The target is a HAD family hydrolase: MTYKTVLFDMDGTLLDSLSDMHDAVNHILAENGWEARSREEIRAFVGNGARKLMERAIPETLAPQRFEAVLADYKDWYQAHNCVKTQPYPGISHVLAELEARGVKTAVVSNKPEATTKALAARFFPGMLALGQREGVEPKPSPALVTQALAELGADAAEAVYVGDSEVDVATAWNAGLPMIGVSWGFRGREGLAEAGAEVIVDTAGELLERLLEA

The starting binder is a nanobody, numbered sequentially along its chain: EVQLVESGGGLVRAGGSLRLSCAASLRLDEDTYIRMGWFRQDPGKEREFVAAINQKGNRTSYPDSVKGRFTISKDNARNAVYLQMNNLKPEDTAVYYCAVFFFPFKDGSYSHYWGQGTQVTVSS

Predicted complex (target, then binder):
Amino acid sequence: MTYKTVLFDMDGTLLDSLSDMHDAVNHILAENGWEARSREEIRAFVGNGARKLMERAIPETLAPQRFEAVLADYKDWYQAHNCVKTQPYPGISHVLAELEARGVKTAVVSNKPEATTKALAARFFPGMLALGQREGVEPKPSPALVTQALAELGADAAEAVYVGDSEVDVATAWNAGLPMIGVSWGFRGREGLAEAGAEVIVDTAGELLERLLEA
Amino acid sequence: EVQLVESGGGLVRAGGSLRLSCAASLRLDEDTYIRMGWFRQDPGKEREFVAAINQKGNRTSYPDSVKGRFTISKDNARNAVYLQMNNLKPEDTAVYYCAVFFFPFKDGSYSHYWGQGTQVTVSS
Repeated sequence: MTYKTVLFDMDGTLLDSLSDMHDAVNHILAENGWEARSREEIRAFVGNGARKLMERAIPETLAPQRFEAVLADYKDWYQAHNCVKTQPYPGISHVLAELEARGVKTAVVSNKPEATTKALAARFFPGMLALGQREGVEPKPSPALVTQALAELGADAAEAVYVGDSEVDVATAWNAGLPMIGVSWGFRGREGLAEAGAEVIVDTAGELLERLLEA
Repeated sequence: EVQLVESGGGLVRAGGSLRLSCAASLRLDEDTYIRMGWFRQDPGKEREFVAAINQKGNRTSYPDSVKGRFTISKDNARNAVYLQMNNLKPEDTAVYYCAVFFFPFKDGSYSHYWGQGTQVTVSS
């Protein structure tokens, strides 16, 4: 079957964004007198949205009001510093160009805060629909963002596929009723995706394109 | 904790059938996203996806290599998952693993559990 719609996670799938998130988290930790987290710790913490990322990164339990202030500081800082080191993974621009040339609809669906998601998408993938985390919408693994993306694209779920790099993406695709392709270059790698039960795993953008264009 | 026990493997001639069973030691509820499946692995090769079924039992997935020949099903009352394998071929020879993947709503934590595997051997 040839897919007519492809939904992508952003972090670890389209964009190599870990370094900027790592820097942003550690900036906030330093402002509050907390020790820095390693890059590998941040990589493990990413995927469930900014709230969960900060819950995992902060070394103590905060009163709710203080936590919300720290979370807001992270979101503001990262929004302003989201593209210091961030770049698309090798071959991603080619994949997106080939999909566009064939009239395949595409969108980003991310647990990243929506303002930042849209800013990065506008910078690297102009014209692509991008949906992120916002109040009133359940984050992944809820299918809510996927359902909204399909509706805004006017797309049929029966002809759509989900592309991501983590267990959150595997679960989201299943909850939305979509097939899923896992990309091994992201945050969990081939072994992590296999342990999460990903049905299809690809190692390169070229292999991804082949899978997306199969009949 | 979850424990998965596979059974039903064995030796069969090409063209034959086997039915694998996986008994799980958990109760499923509506507050958890869950997926169950079967994977297989030949010696020296990577583990390969074979079949998956959702919590409700109404959505299934298969790779082209087994589609039309294999059927996954589940029995919610018994917390059991089954794999009916028909028209078996020598290339289906592998250790078959049952797996359960869960994502509870409350805390977003992720868990997965793998069985110990059951050998399926298809002779020419």

Every structure and binding outcome here comes from computation, not measurement.

True or false: leucine in place of the binder's His112, a CDR3 residue that hydrogen-bonds to the target's Glu195, makes it a weaker binder.

Prediction: True, it becomes much weaker, and no reliable model of the complex emerges. Leucine cannot donate a side-chain hydrogen bond, so it probably makes a poor partner for the glutamate. The starting design remains the template, the best design so far, on which each candidate is built.

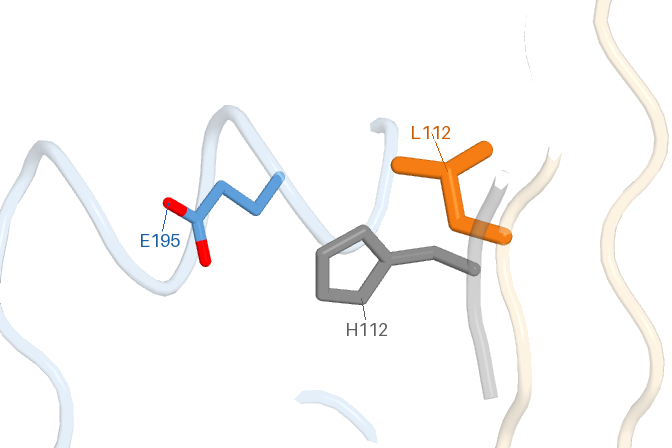
Leucine in place of His112 beside the target's Glu195, with the old side chain gray, the new one orange and target residues blue. Here and below, any dashes link polar atoms that lie close in one sampled model; the description keeps to bonds found in a majority of the models.

The binder's Phe101, in CDR3, rests against the target's Ala196 and Gly197. Is a candidate with tryptophan here worth pursuing for binding?

Prediction: No, it binds far worse, with no dependable placement on the target. Alanine and glycine let a ring come close to the target's backbone, and the larger indole may not fit that space.

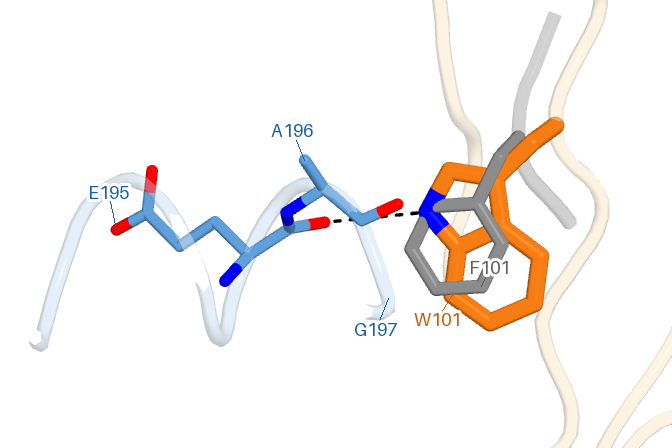
Tryptophan in place of Phe101, with the target's Glu195, Ala196 and Gly197.

In CDR2, Arg59 lies against the target's Trp174 and Gly177 and hydrogen-bonds to the backbone of its Leu178. Does binding survive phenylalanine in place of Arg59 intact?

Prediction: No, it weakens sharply, and the binding mode becomes uncertain. A phenyl ring could in principle pack against tryptophan, but it probably cannot replace arginine's flexible reach and its hydrogen bonding to the backbone.

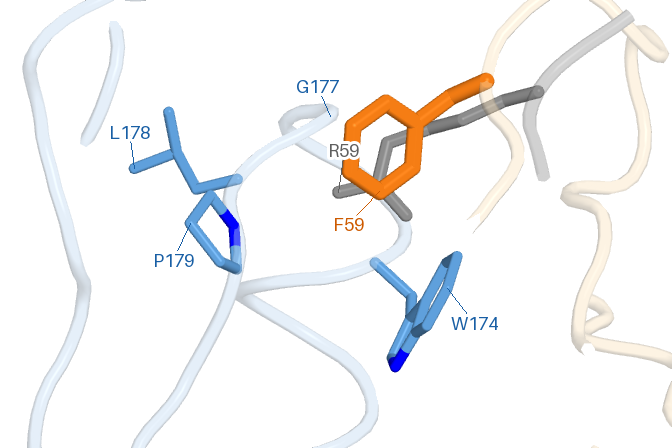
Phenylalanine in place of Arg59, with the target's Trp174, Gly177, Leu178 and Pro179.

Ser109, in CDR3, makes no consistent contact with the target. Does glutamate in its place raise, lower or preserve binding?

Prediction: It raises it. Glu109 has no consistent target contact either, although the binder's Arg59 gains a hydrogen bond to the backbone of the target's Trp174. The benefit is presumably indirect, perhaps through the shape of CDR3. This candidate becomes the template, and Glu109 is carried forward.

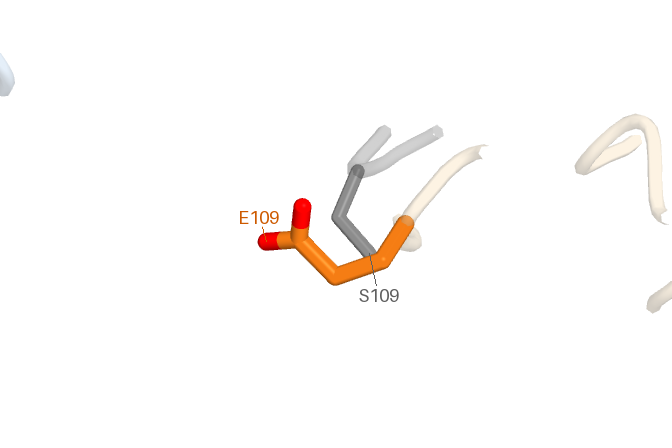
Glutamate in place of Ser109, with no target residue near enough to draw.

Arg35, in CDR1, forms a salt bridge with the target's Glu199, hydrogen-bonds to the backbone of its Ala196 and Gly197, and packs against its Trp174 and Gly197. True or false: histidine in place of Arg35 weakens binding.

Prediction: True, and by a wide margin. His35 still touches Trp174 and hydrogen-bonds to the target's Asn175, but the nanobody shifts. Its Gly108 gains a backbone hydrogen bond to the target's Asn48, while its Arg59 loses the one to Trp174. Shorter and mostly neutral, histidine probably cannot hold Glu199 and the neighboring backbone as arginine does.

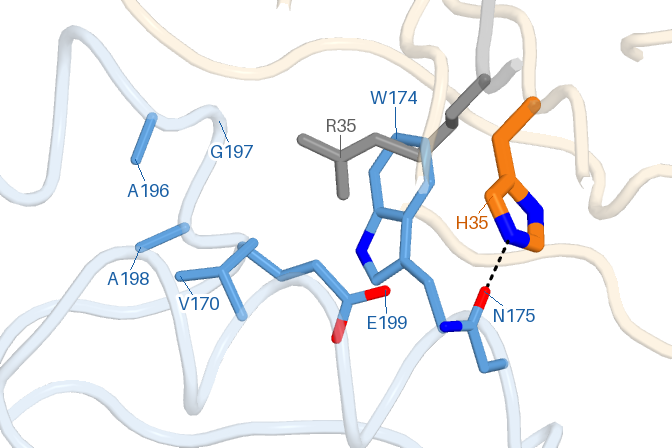
Histidine in place of Arg35, with target residues including Trp174, Asn175, Gly197 and Glu199.

Is a candidate with serine in place of Phe101, the ring lying on the target's Ala196 and Gly197, worth pursuing for binding?

Prediction: No, it binds much worse, and its position on the target is unresolved. Small, polar serine would leave this patch largely uncovered. Together with the tryptophan result, this suggests that the site needs a close match in size and shape.

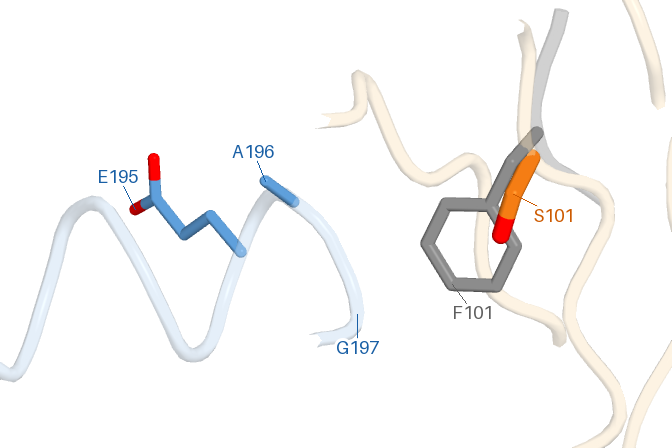
Serine in place of Phe101, laid onto the template's pose, with the target's Glu195, Ala196 and Gly197.

Ile34, in CDR1, only grazes the target's Trp174. Does binding survive methionine in place of Ile34 intact?

Prediction: Yes, it is essentially unchanged. Met34 is just as marginal a contact. Around the target's Asn175, the binder's Tyr33 lets go, while Phe105 packs against it and the backbone of Phe103 hydrogen-bonds to it. Exchanging hydrophobic residues probably matters little this far from the main contacts. The template keeps Ile34.

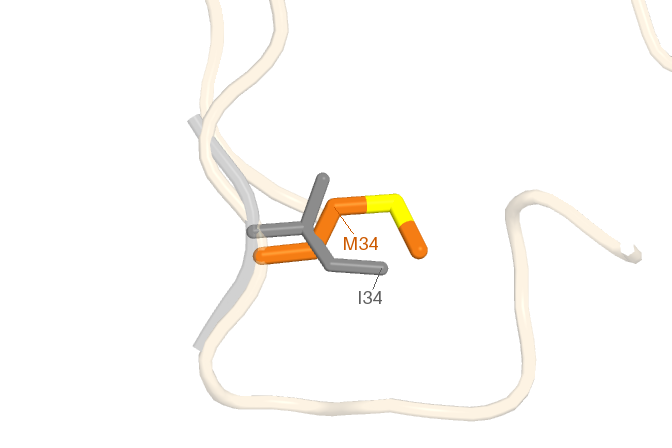
Methionine in place of Ile34, with no target residue within drawing range.

Does proline in place of Phe101, which covers the target's Ala196 and Gly197, raise, lower or preserve binding?

Prediction: It lowers it. The nanobody adopts a different pose, in which Pro101 touches the target's Trp174. Proline lacks the broad aromatic face and constrains the backbone, and either could undo the original fit.

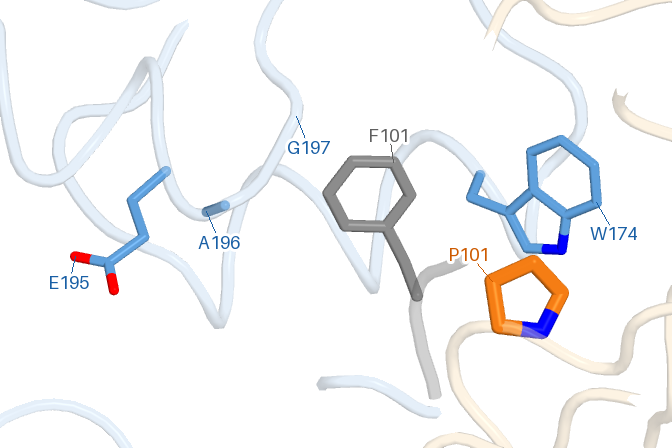
Proline in place of Phe101, with the target's Trp174, Glu195, Ala196 and Gly197.

Lys106, in CDR3, just brushes the target's Glu138. True or false: glutamate in place of Lys106 makes the nanobody a weaker binder.

Prediction: False; its binding barely shifts, even though Glu106 brings a negative charge close to Glu138. The binder's Phe105 gains packing on the target's Pro141 and Asn175, and the backbone of Phe103 hydrogen-bonds to Asn175, while Tyr33 loses touch with it. Water may screen the repulsion at this peripheral site, or the new contacts may offset it. The template keeps Lys106.

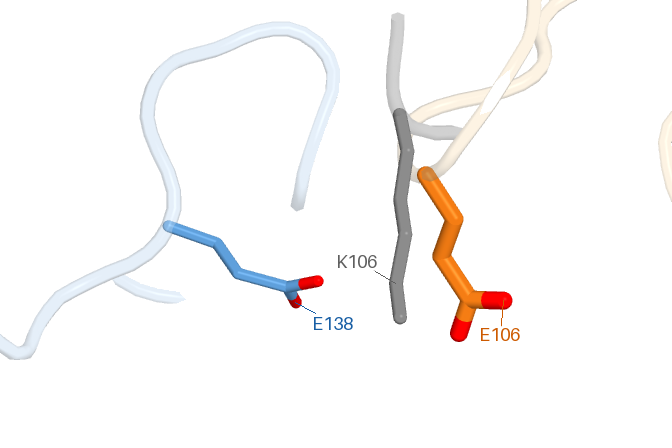
Glutamate in place of Lys106, with the target's Glu138.

Is a candidate worth pursuing with tyrosine in place of Arg35, which pairs with the target's Glu199 and contacts its Trp174, Ala196 and Gly197?

Prediction: No, it binds far worse, and no trustworthy pose is found. Tyrosine can pack and donate a hydrogen bond, but it has no positive charge. As with histidine, losing arginine's network of polar contacts is the likely cost.

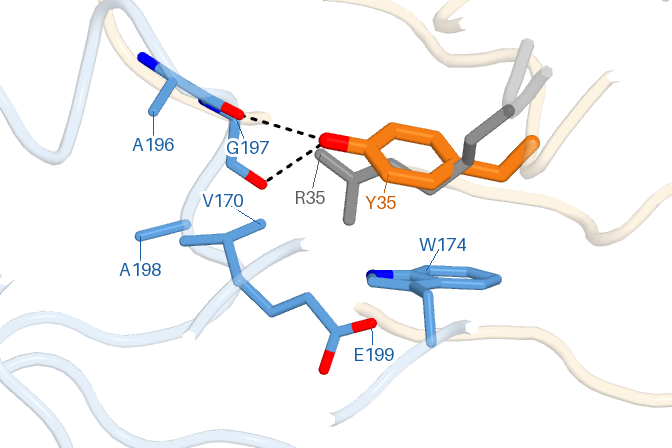
Tyrosine in place of Arg35, with target residues including Trp174, Ala196, Gly197 and Glu199.

In the template carrying Glu109, His112 packs against the target's Glu195. Does binding survive leucine in place of His112 in this setting?

Prediction: No, it again drops steeply, leaving the complex poorly defined. Since this template's histidine shows packing without the earlier hydrogen bond, that bond may not be the whole explanation. The flat, polar ring may simply suit the glutamate better than a branched hydrocarbon does.

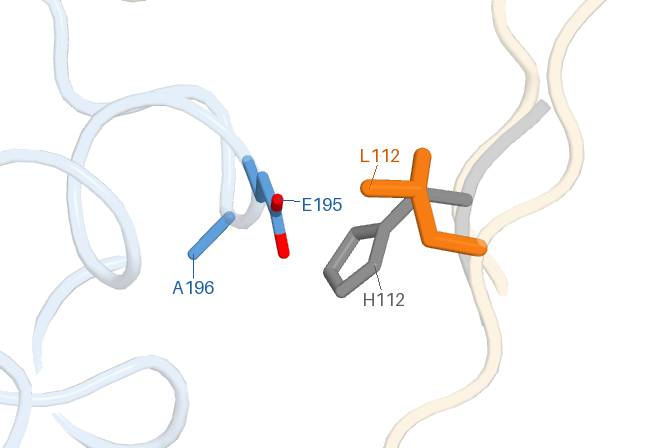
Leucine in place of His112, with the target's Glu195 and Ala196.

Arg59 now hydrogen-bonds to the backbone of the target's Trp174 and packs against its Trp174 and Gly177. Does valine in place of Arg59 raise, lower or preserve binding?

Prediction: It lowers it greatly. Val59 hardly reaches Trp174. With both a small and a large hydrophobic replacement faring badly, the position appears to need a long side chain with a hydrogen-bond donor at its tip.

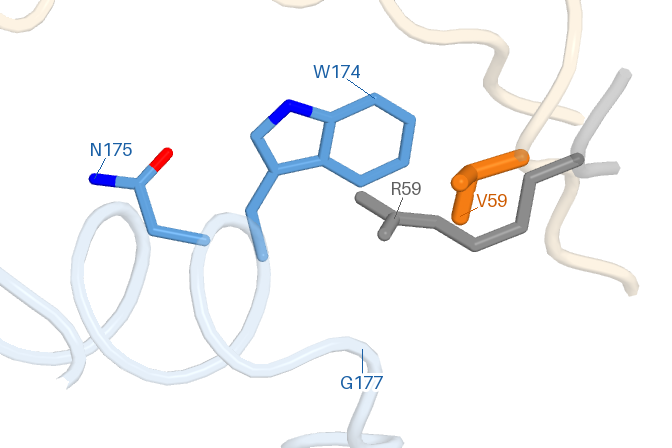
Valine in place of Arg59, with the target's Trp174, Asn175 and Gly177.

True or false: isoleucine in place of His112, which sits against the target's Glu195, weakens binding.

Prediction: True, it becomes far weaker, with no convincing arrangement of the two proteins. Moving the side chain's branch point offers no rescue, which supports the idea that aliphatic groups are poorly suited beside this carboxylate.

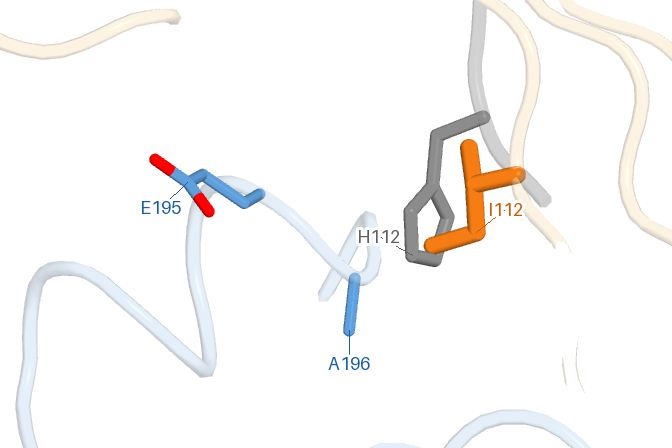
Isoleucine in place of His112, with the target's Glu195 and Ala196.

Ala52, in CDR2, nestles against the target's Trp174. Is a candidate with arginine in place of Ala52 worth pursuing for binding?

Prediction: No, it binds much worse, and its placement is unreliable. Arginine often stacks well on tryptophan, but where a methyl group already reaches the ring, there is probably no room for so long a side chain.

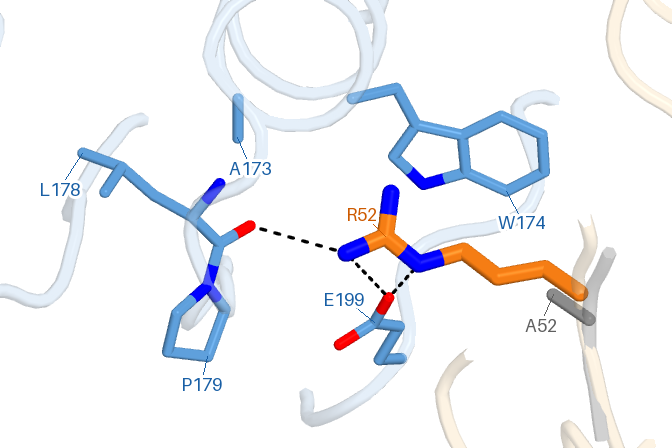
Arginine in place of Ala52, with target residues including Trp174, Leu178 and Glu199.

With Glu109 present, Phe101 still lies on the target's Ala196 and Gly197. Does binding survive tryptophan in place of Phe101 on this template?

Prediction: No, it falls sharply here too, without a well-defined complex. Getting the same result on both templates suggests that the obstacle is local, most likely the bulk of the indole.

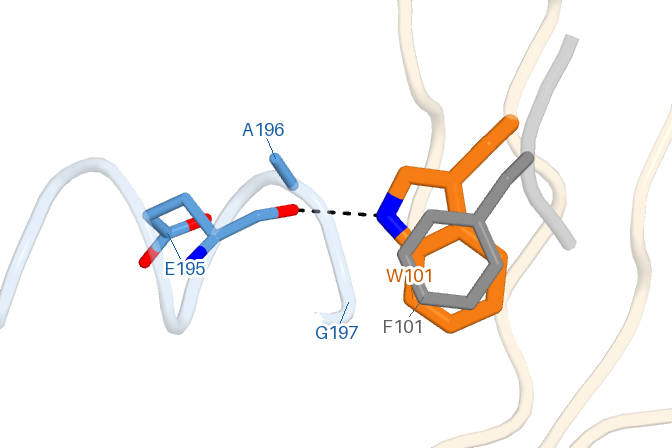
Tryptophan in place of Phe101, beside the target's Glu195, Ala196 and Gly197.

Arg35 links the target's Glu199 with the backbone of its Ala196 and Gly197, alongside its Trp174. Does asparagine in place of Arg35 raise, lower or preserve binding?

Prediction: It lowers it severely, and no pose can be trusted. Asparagine can donate hydrogen bonds but is short and uncharged. Taken with histidine and tyrosine, this implies that polarity alone is not enough without arginine's reach and charge.

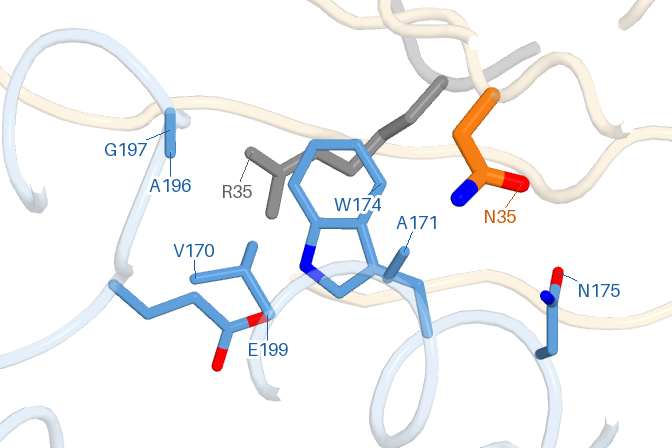
Asparagine in place of Arg35, with target residues including Trp174, Ala196, Gly197 and Glu199.

In the template, Tyr110 of CDR3 packs against the target's Pro141, Glu167, Val168 and Ala171. True or false: leucine in place of Tyr110 weakens binding.

Prediction: False, it becomes a much stronger binder. Leu110 touches the same residues, while the binder's Phe105 gains packing on Pro141 and the backbone of Phe103 hydrogen-bonds to the target's Asn175. Those additions also appeared with Glu106 without a net benefit, so they may not explain the gain. More likely, compact leucine fits this largely nonpolar patch better than tyrosine's ring and hydroxyl. This candidate becomes the template.

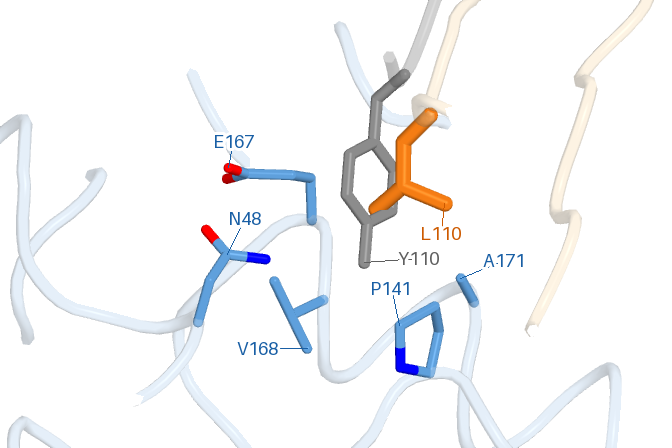
Leucine in place of Tyr110, with the target's Asn48, Pro141, Glu167, Val168 and Ala171.

The best design overall carries two mutations, glutamate in place of Ser109 and leucine in place of Tyr110. It has a confidently modelled interface and is predicted to bind far better than the starting nanobody.

Its sequence is: EVQLVESGGGLVRAGGSLRLSCAASLRLDEDTYIRMGWFRQDPGKEREFVAAINQKGNRTSYPDSVKGRFTISKDNARNAVYLQMNNLKPEDTAVYYCAVFFFPFKDGELSHYWGQGTQVTVSS

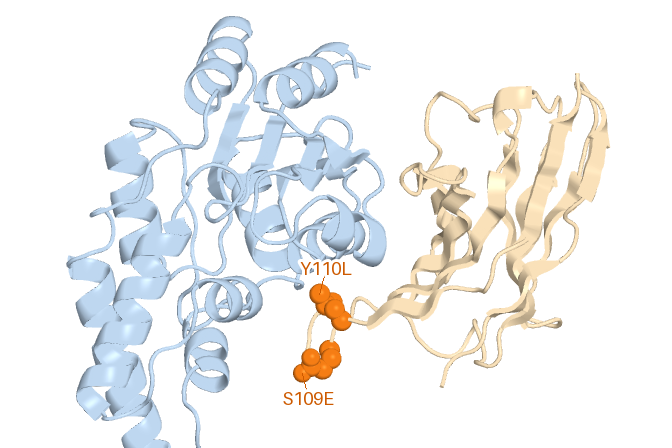
The final complex, with the target pale blue, the binder pale orange and the side chains that differ from the start shown as orange spheres.

What does this target want from a binder? The predictions favor long hydrogen-bond donors around the target's Trp174: the binder's Arg35, which also pairs with the target's Glu199, and Arg59, which reaches the backbone of Trp174. They favor small alanine at binder position 52 against that same ring, phenylalanine at 101 over the target's Ala196 and Gly197, and histidine at 112 beside its Glu195.

In CDR3, they also favor leucine at 110 on the patch formed by the target's Pro141, Glu167, Val168 and Ala171, with glutamate at 109 apparently helping indirectly. Other modelled contacts were never tested by mutation: Phe103 and Phe105 around the target's Asn175, and framework contacts such as Glu46 with its Arg190 and Trp114 with its Glu195.

The predictions argue against giving up either interface arginine, crowding position 52, changing the size or shape of Phe101, or putting an aliphatic side chain at 112. Methionine at 34 and glutamate at 106 appear tolerated but bring no predicted gain.